# Tuning a nanobody against a colicin immunity protein

The starting design is a 114-residue nanobody, modelled against a colicin immunity domain-containing protein from Hymenobacter. All structures and outcomes here come from a prediction model, and real binding may differ.

Target sequence: MNEANYRPIIEAYLGQQLSVDAYITAFMRQWKNDRDAQQPTSQQTTSDTLFARMMDRLFTSCDCYDENPEGPVGISESTLRDEVALFHPILWD

Starting nanobody: QVQLQESGGGLVQAGGSLRLSCAASGSISNINWMGWYRQAPGKQREFVAISGIKRKDYAGSVKGRFTISRDNAKNTVYLQMNSLEPEDTAVYYCNVNVDFIHYWGQGTQVTVSA

Co-folded model of the target and the binder:
């Protein structure tokens, strides 16, 4: 999992160069590509980096996004954007 | 700790169906996704299907033939495998993300004869 593949997507979203739908599409595509390219080299639980765990959190938020959240599992765009904005300085400051 | 128990594998003729199950137990908090991978002899483990909280995804080779579902009350994921082909022969592994930690099952053998 390479930070250079995610940073432009995240920064374009925070800089309002991507709609929420375009962000989710790009982020989830990159995450799925990393999933498909990863080769479990052992049968044990893989030791994930902090970056990888944070990308898993952002993927879950993309999965839960709902334009009109009504239940306990959906999140709004404002919630999703706030989470991405919170993560950016943790990752790259 | 989370323990995973797969079941439902076996031998089936081409064109047949099987249903795999994977039950998670132990210290279960937030299951972010549950999914299936497979590994054929001499090949690398490959993604098959994933069920997130709201969305599902499939490998292209199984799309339209396999269906993933979850029973959240039982912390159990299912893989309904239809129109099985000899190329589907593999050990199928359950993979679960709980609180952003990955857990793997021991695997269940699926053998599809011509």
């Amino acid at each position: 999992m390479n930070e250079a593949n995610y940073r432009p997507i995240i920064e374009a979203y925070l800089g309002q160069q991507l709609s929420v739908d375009a962000y989710i599409t790009a982020f989830m595509r990159q995450w799925k590509n990393d999933r498909d390219a990863q080769q479990p080299t052992s049968q044990q639980t893989t030791s994930d980096t902090l970056f990888a765990r944070m990308m898993d959190r952002l993927f879950t938020s993309c999965d839960c996004y709902d334009e009109n959240p009504e239940g306990p599992v959906g999140i709004s765009e404002s919630t999703l954007r706030d989470e991405v904005a919170l993560f950016h300085p943790i990752l790259w400051d | 700790q989370v323990q995973l128990q797969e079941s439902g594998g076996g031998l089936v003729q081409a064109g047949g169906s099987l249903r795999l199950s994977c039950a998670a137990s132990g210290s279960i908090s937030n299951i972010n996704w549950m999914g299936w991978y497979r590994q054929a002899p001499g090949k690398q483990r490959e993604f098959v299907a994933i069920s997130g909280i709201k969305r599902k995804d499939y490998a292209g080779s199984v799309k339209g033939r396999f269906t993933i579902s979850r029973d959240n009350a039982k912390n159990t994921v299912y893989l309904q495998m239809n129109s099985l082909e000899p190329e589907d022969t593999a050990v199928y592994y359950c993979n679960v993300n709980v609180d952003f930690i990955h857990y793997w099952g021991q695997g269940t053998q699926v053998t599809v004869s011509a």

Residues are numbered sequentially along each chain, with no antibody numbering scheme.

The binder's CDR1 residue W33 rests on target W31, D56 and F59. In CDR2, the backbone of residues 53 to 55 hydrogen-bonds to target D63, while binder D57 pairs with target K32 and R35. CDR3 meets the helix bearing target D56 and R57, and the framework leans on the loop around target P40. Each mutant is built on the running best, initially this design.

## Mutant 1

Problem: Binder G52 grazes target D63, I53 touches target D63, C64 and V73, and F100 lies against target D56 and R57. Indicate whether G52D, I53L and F100V raise, lower or preserve predicted binding.

Solution: They lower it sharply, leaving no reliable pose. An aspartate near target D63 may be repelled, but the three mutations cannot be separated.

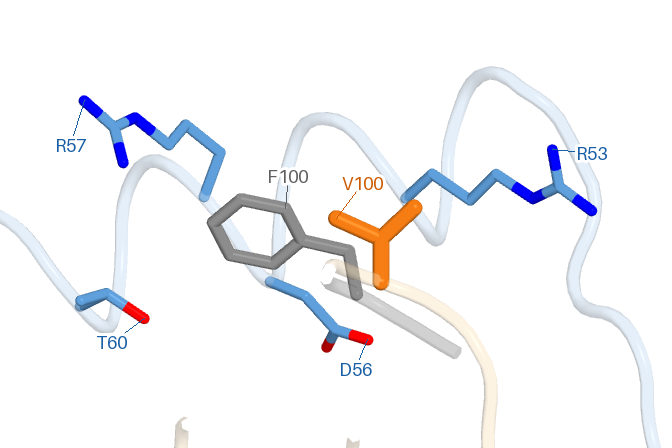
F100V near target R53, D56, R57 and T60, with the old side chain gray, the new one orange and target residues blue. Each close-up shows one of several predicted models, with close polar atoms joined by dashes; the text counts only contacts that most of the models share.

## Mutant 2

Problem: Binder G52 and R55 adjoin target D63, which bonds to R55's backbone, and Y103 brushes target T45. What is the expected outcome of G52R, R55P and Y103I?

Solution: Probably much diminished binding, with no credible pose. Proline has no backbone NH to offer D63. With both charges faring badly at 52, the loop may also need glycine's small size or flexibility.

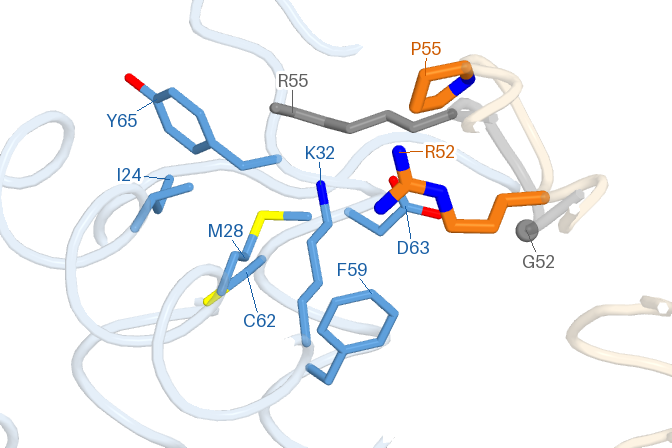
R55P and G52R near target M28, F59 and D63.

## Mutant 3

Problem: Binder H102 hydrogen-bonds to target D56, while G52 and Y103 skim target D63 and T45. Could you check whether G52D, H102Y and Y103T give the target a stronger predicted partner?

Solution: No, a far weaker one, with no dependable placement. All three mutants so far replace G52, making it a suspect, though never in isolation.

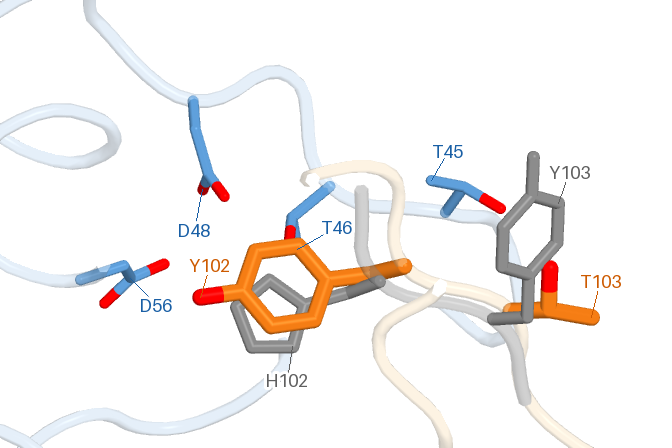
H102Y and Y103T, laid onto the running best's pose, near target T45, T46, D48 and D56.

## Mutant 4

Problem: Binder I50 touches target W31, N97 grazes target D56, and F100 contacts target D56 and R57. In predicted binding, is the I50L, N97L, F100Y mutant an improvement or a regression?

Solution: Neither; it performs on par. L50 shifts to target F59, L97 stays marginal, and Y100 adds target T60, while binder K54 trades some contacts. Keeping an aliphatic residue at 50 and a ring at 100 probably changes little.

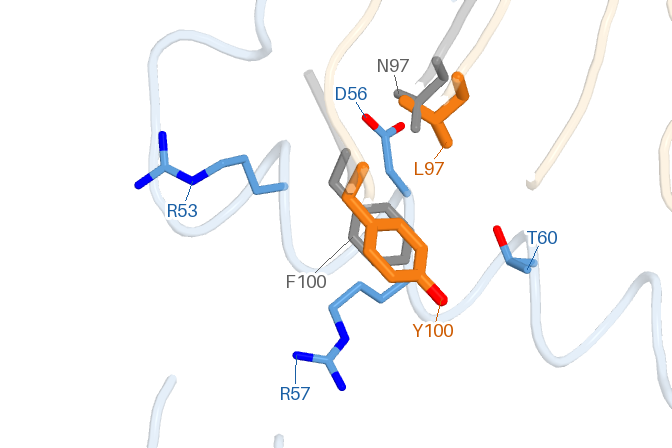
F100Y and N97L near target R53, D56, R57 and T60.

## Mutant 5

Problem: Binder N32 and Y103 lightly touch target T60 and T45, and I53 sits against target C64 and V73. Do N32I, I53T and Y103F raise, lower or preserve predicted binding?

Solution: They lower it greatly. No trustworthy pose emerges, so contacts cannot explain the loss.

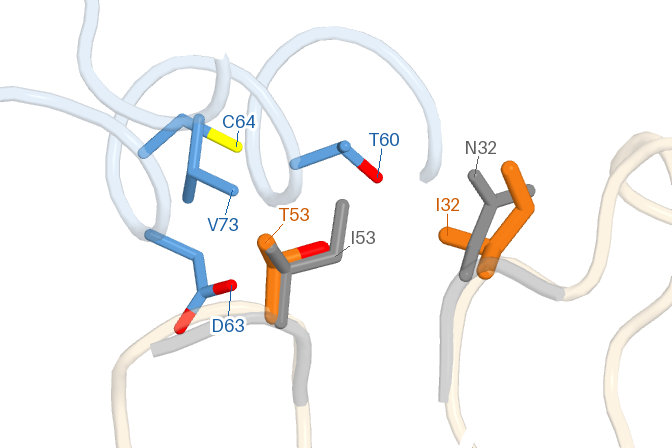
I53T and N32I near target T60, D63, C64 and V73.

## Mutant 6

Problem: Binder D57 forms salt bridges with target K32 and R35, and F100 rests on target D56 and R57. What should we expect from D57A and F100V?

Solution: Probably much weaker binding, again without a reliable pose. Alanine cannot pair with the two basic residues, a plausible cause, though F100V may contribute.

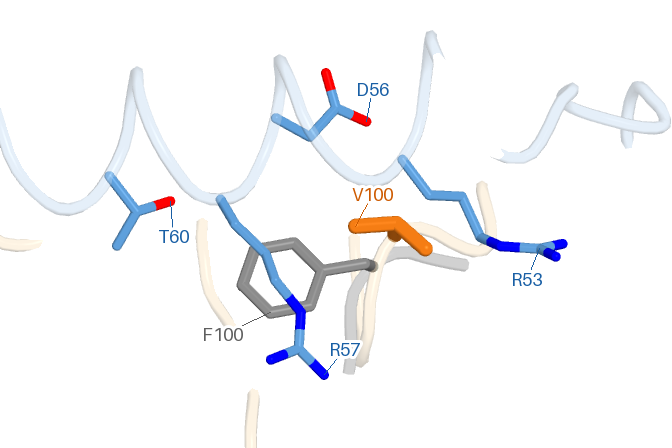
F100V, laid onto the running best's pose, near target R53, D56, R57 and T60.

## Mutant 7

Problem: Binder R55 lies against target D63, and binder D57 pairs with target K32 and R35. Do R55T and D57N make a stronger predicted partner?

Solution: No, a weaker one. T55 keeps the backbone bond to D63 and adds a side-chain one. N57 still touches K32 and hydrogen-bonds to R35, but the salt bridges are gone, suggesting that charge matters here.

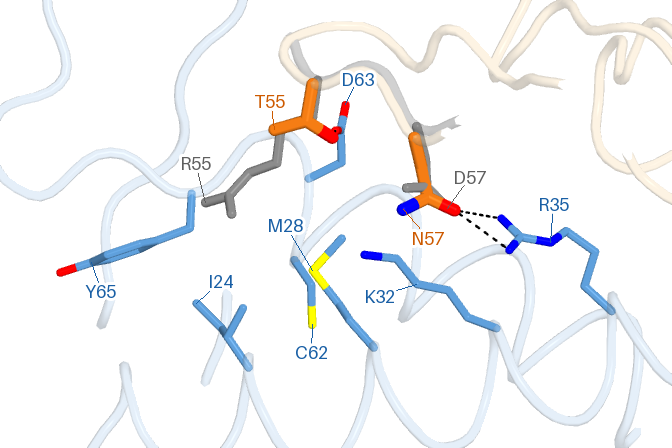
R55T and D57N near target M28, K32, R35 and D63.

## Mutant 8

Problem: Binder K54 touches target C64 and V73 and pairs with target D66; both it and R55 grip target D63. Are K54D and R55N a predicted improvement or regression?

Solution: A large regression, with no convincing pose. Aspartate at 54 would face acidic D63 and D66, and both new side chains offer less nonpolar surface.

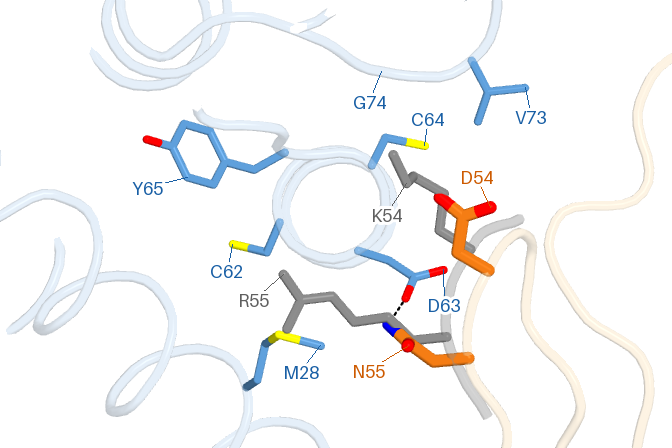
K54D and R55N near target M28, D63, C64 and V73.

## Mutant 9

Problem: Binder K54 and D57 form salt bridges, the first with target D66 and the second with target K32 and R35. Indicate whether K54S and D57G raise, lower or preserve predicted binding.

Solution: They lower it steeply, and the pose becomes uncertain. Serine is probably too short to cover target C64 and V73, and glycine removes the charge at 57.

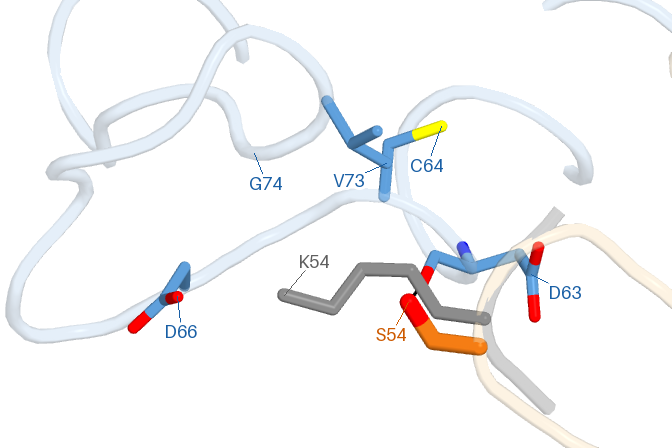
K54S near target D63, C64, D66 and V73.

## Mutant 10

Problem: Binder W33 rests on target W31, D56 and F59, and R55 on target D63. What is the expected outcome of W33F and R55F?

Solution: Probably improved binding. F33 keeps the same neighbours, while F55 retains the D63 backbone bond and reaches target M28, K32 and F59. The ring plausibly suits this largely nonpolar patch. Binder N97 also gains a hydrogen bond to target D56. Both mutations enter the running best.

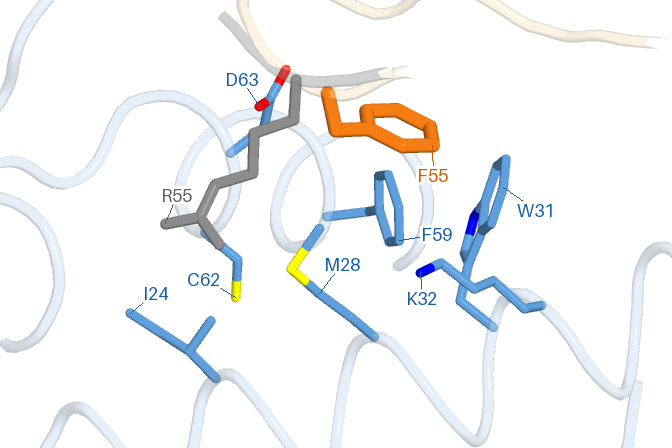
R55F near target M28, K32, F59 and D63.

## Mutant 11

Problem: Binder F33 touches target W31, D56 and F59, and F55 covers target M28, K32, F59 and D63. Would F33R and F55R make a stronger predicted partner?

Solution: No, an equivalent one, so the running best stands. R55 loses K32 and F59, but R33 keeps W31 and F59, forms a salt bridge with D56 and hydrogen-bonds to target T60. These polar gains may offset the lost packing.

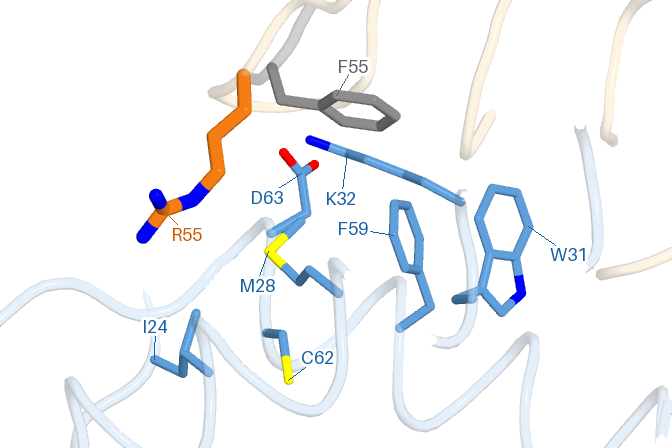
F55R near target M28, K32, F59 and D63.

## Mutant 12

Problem: Binder D57 now pairs with target R35 alone, and F100 touches target R53, D56 and R57. Is the D57Q, F100D mutant a predicted improvement or regression?

Solution: A large regression. Q57 touches target K32 but only hydrogen-bonds to R35. D100 leaves D56 and gains a salt bridge with target R57, which apparently cannot replace the one lost at R35.

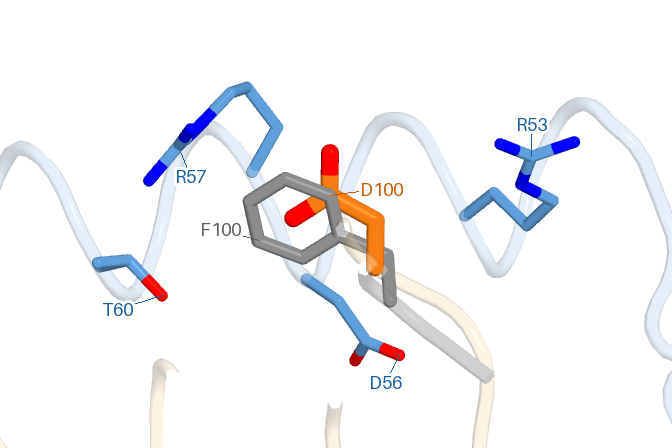
F100D near target R53, D56, R57 and T60.

## Mutant 13

Problem: Binder N32 grazes target T60, and K54 contacts target D63, C64 and the backbone of Y65. Do N32Y and K54F raise, lower or preserve predicted binding?

Solution: They raise it, and both are carried forward. Y32 settles on T60. F54 gives up the Y65 hydrogen bond but keeps the D63 backbone bond and covers C64 and target V73. Position 54 seems to need nonpolar reach more than positive charge, though the credit is shared.

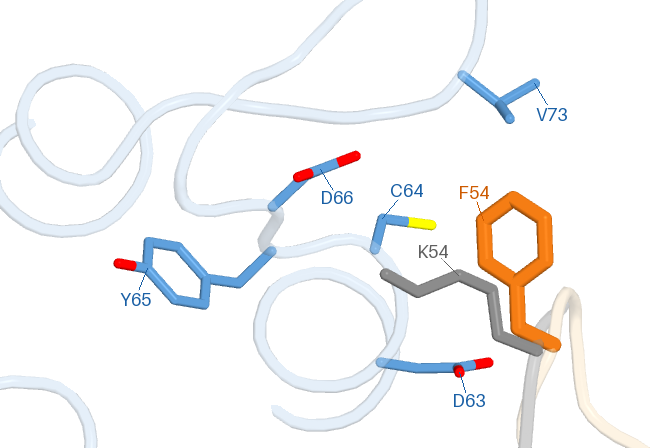
K54F near target D63, C64, Y65 and V73.

## Mutant 14

Problem: Binder D57 pairs with target R35, and F100 lies on target R53, D56 and R57. What is the expected outcome of D57N and F100M?

Solution: Probably much diminished binding. M100 loses D56, and N57 reduces the R35 salt bridge to a hydrogen bond. Every mutant that neutralizes binder D57 has fared worse, which points to its charge.

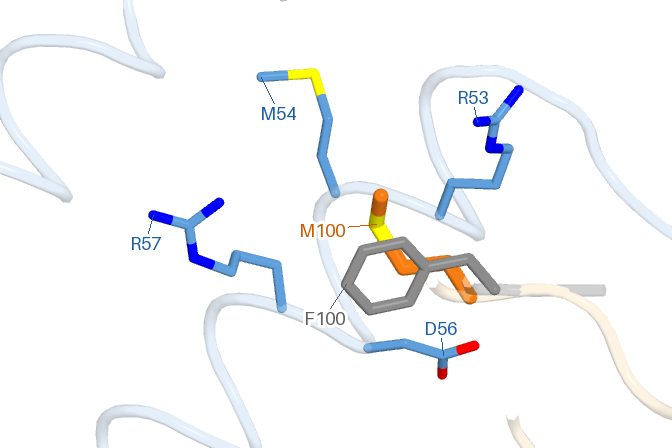
F100M near target R53, D56 and R57.

## Mutant 15

Problem: Binder I53 touches target D63 and C64; F55, target M28, K32, F59 and D63; and F100, target R53, D56 and R57. Do I53V, F55L and F100N give a stronger predicted partner?

Solution: No, a far weaker one. V53 adds target V73, L55 loses K32, and N100 keeps only R53. Binder F33 also slips off target D56. Thinner coverage around D56 may matter, but the contacts do not clearly explain so large a drop.

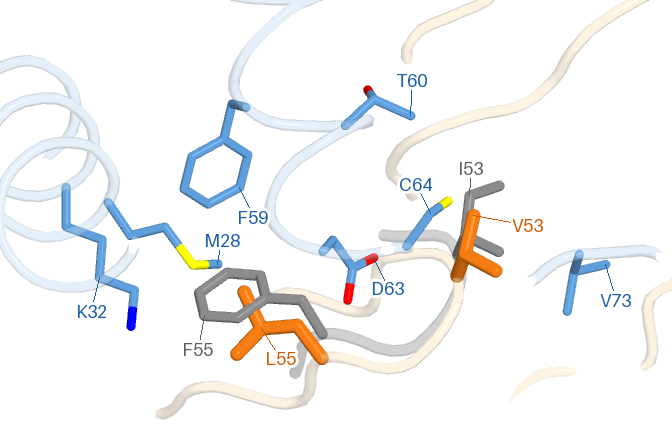
F55L and I53V near target M28, F59, D63, C64 and V73.

## Mutant 16

Problem: Binder I53 touches target D63 and C64, F100 covers target R53, D56 and R57, and H102 now hydrogen-bonds to target D48. Are I53S, F100A and H102N a predicted improvement or regression?

Solution: An improvement, and all three join the running best. S53 retains just the D63 backbone bond, A100 touches only R53, and N102 rests on target T46. Binder F33 loses target F59, but Y32 spreads onto D56 and R57. Alanine may make room for the tyrosine to take over this surface, a takeover that N100 did not produce.

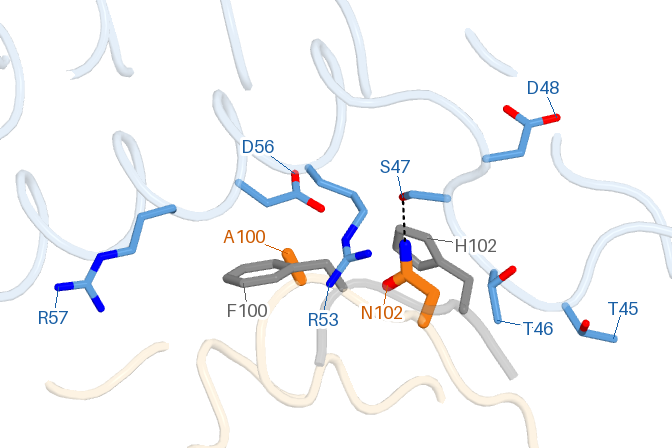
F100A and H102N near target T46, D48, R53, D56 and R57.

## Mutant 17

Problem: Binder Y32 covers target D56, R57 and T60, and F55 touches target M28, F59 and D63. Indicate whether Y32L and F55L raise, lower or preserve predicted binding.

Solution: They preserve it, and the running best stays. L32 keeps R57 and T60, while L55 touches M28, F59 and target K32 and retains the D63 backbone bond. Leucine apparently supplies enough packing at both sites, making F55L an unlikely sole cause of mutant 15's drop.

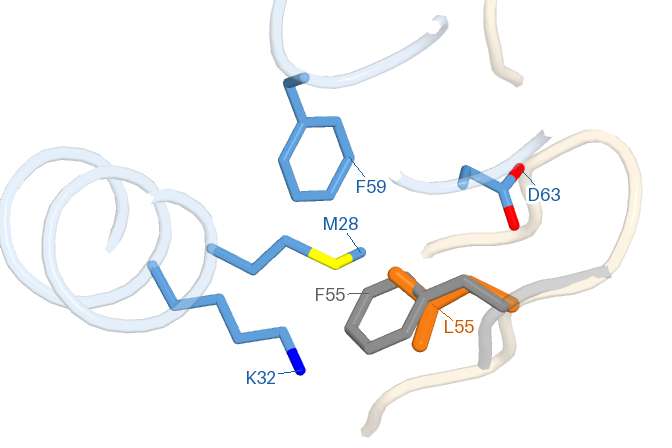
F55L near target M28, K32, F59 and D63.

## What this target wants

The overall best is mutant 16, carrying N32Y, W33F, I53S, K54F, R55F, F100A and H102N. It is predicted to bind far better than the start, with a confidently modelled interface.

Final sequence: QVQLQESGGGLVQAGGSLRLSCAASGSISNIYFMGWYRQAPGKQREFVAISGSFFKDYAGSVKGRFTISRDNAKNTVYLQMNSLEPEDTAVYYCNVNVDAINYWGQGTQVTVSA

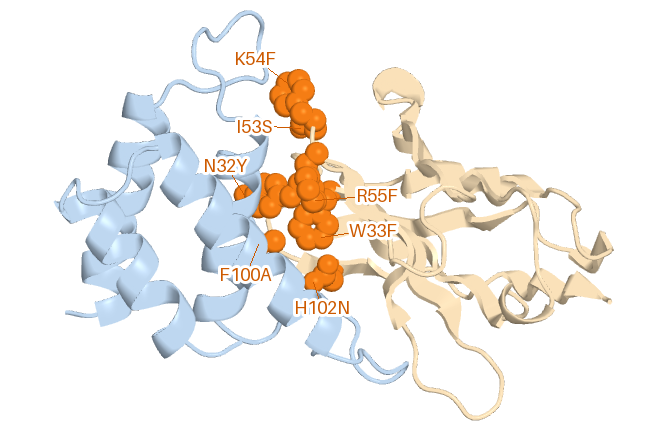
The final complex, with the target pale blue, the binder pale orange and side chains that differ from the start as orange spheres.

The predictions favor a CDR2 whose backbone at 53 to 55 hydrogen-bonds to target D63, with binder D57 paired to target R35. They favor phenylalanine at 54 over target C64 and V73, and phenylalanine or leucine at 55 against target M28 and F59. In CDR1, tyrosine or leucine at 32 covers target R57 and T60, while 33 accepts phenylalanine or arginine against target W31 and D56. With Y32 present, the smaller S53, A100 and N102 work together. The unchanged framework supports the interface at target R35, Q39 and P40.

The predictions discourage neutralizing binder D57, replacing G52 or Y103, short polar residues at 54 or 55, and proline at 55. Because the mutations always come in groups, these preferences remain inferences.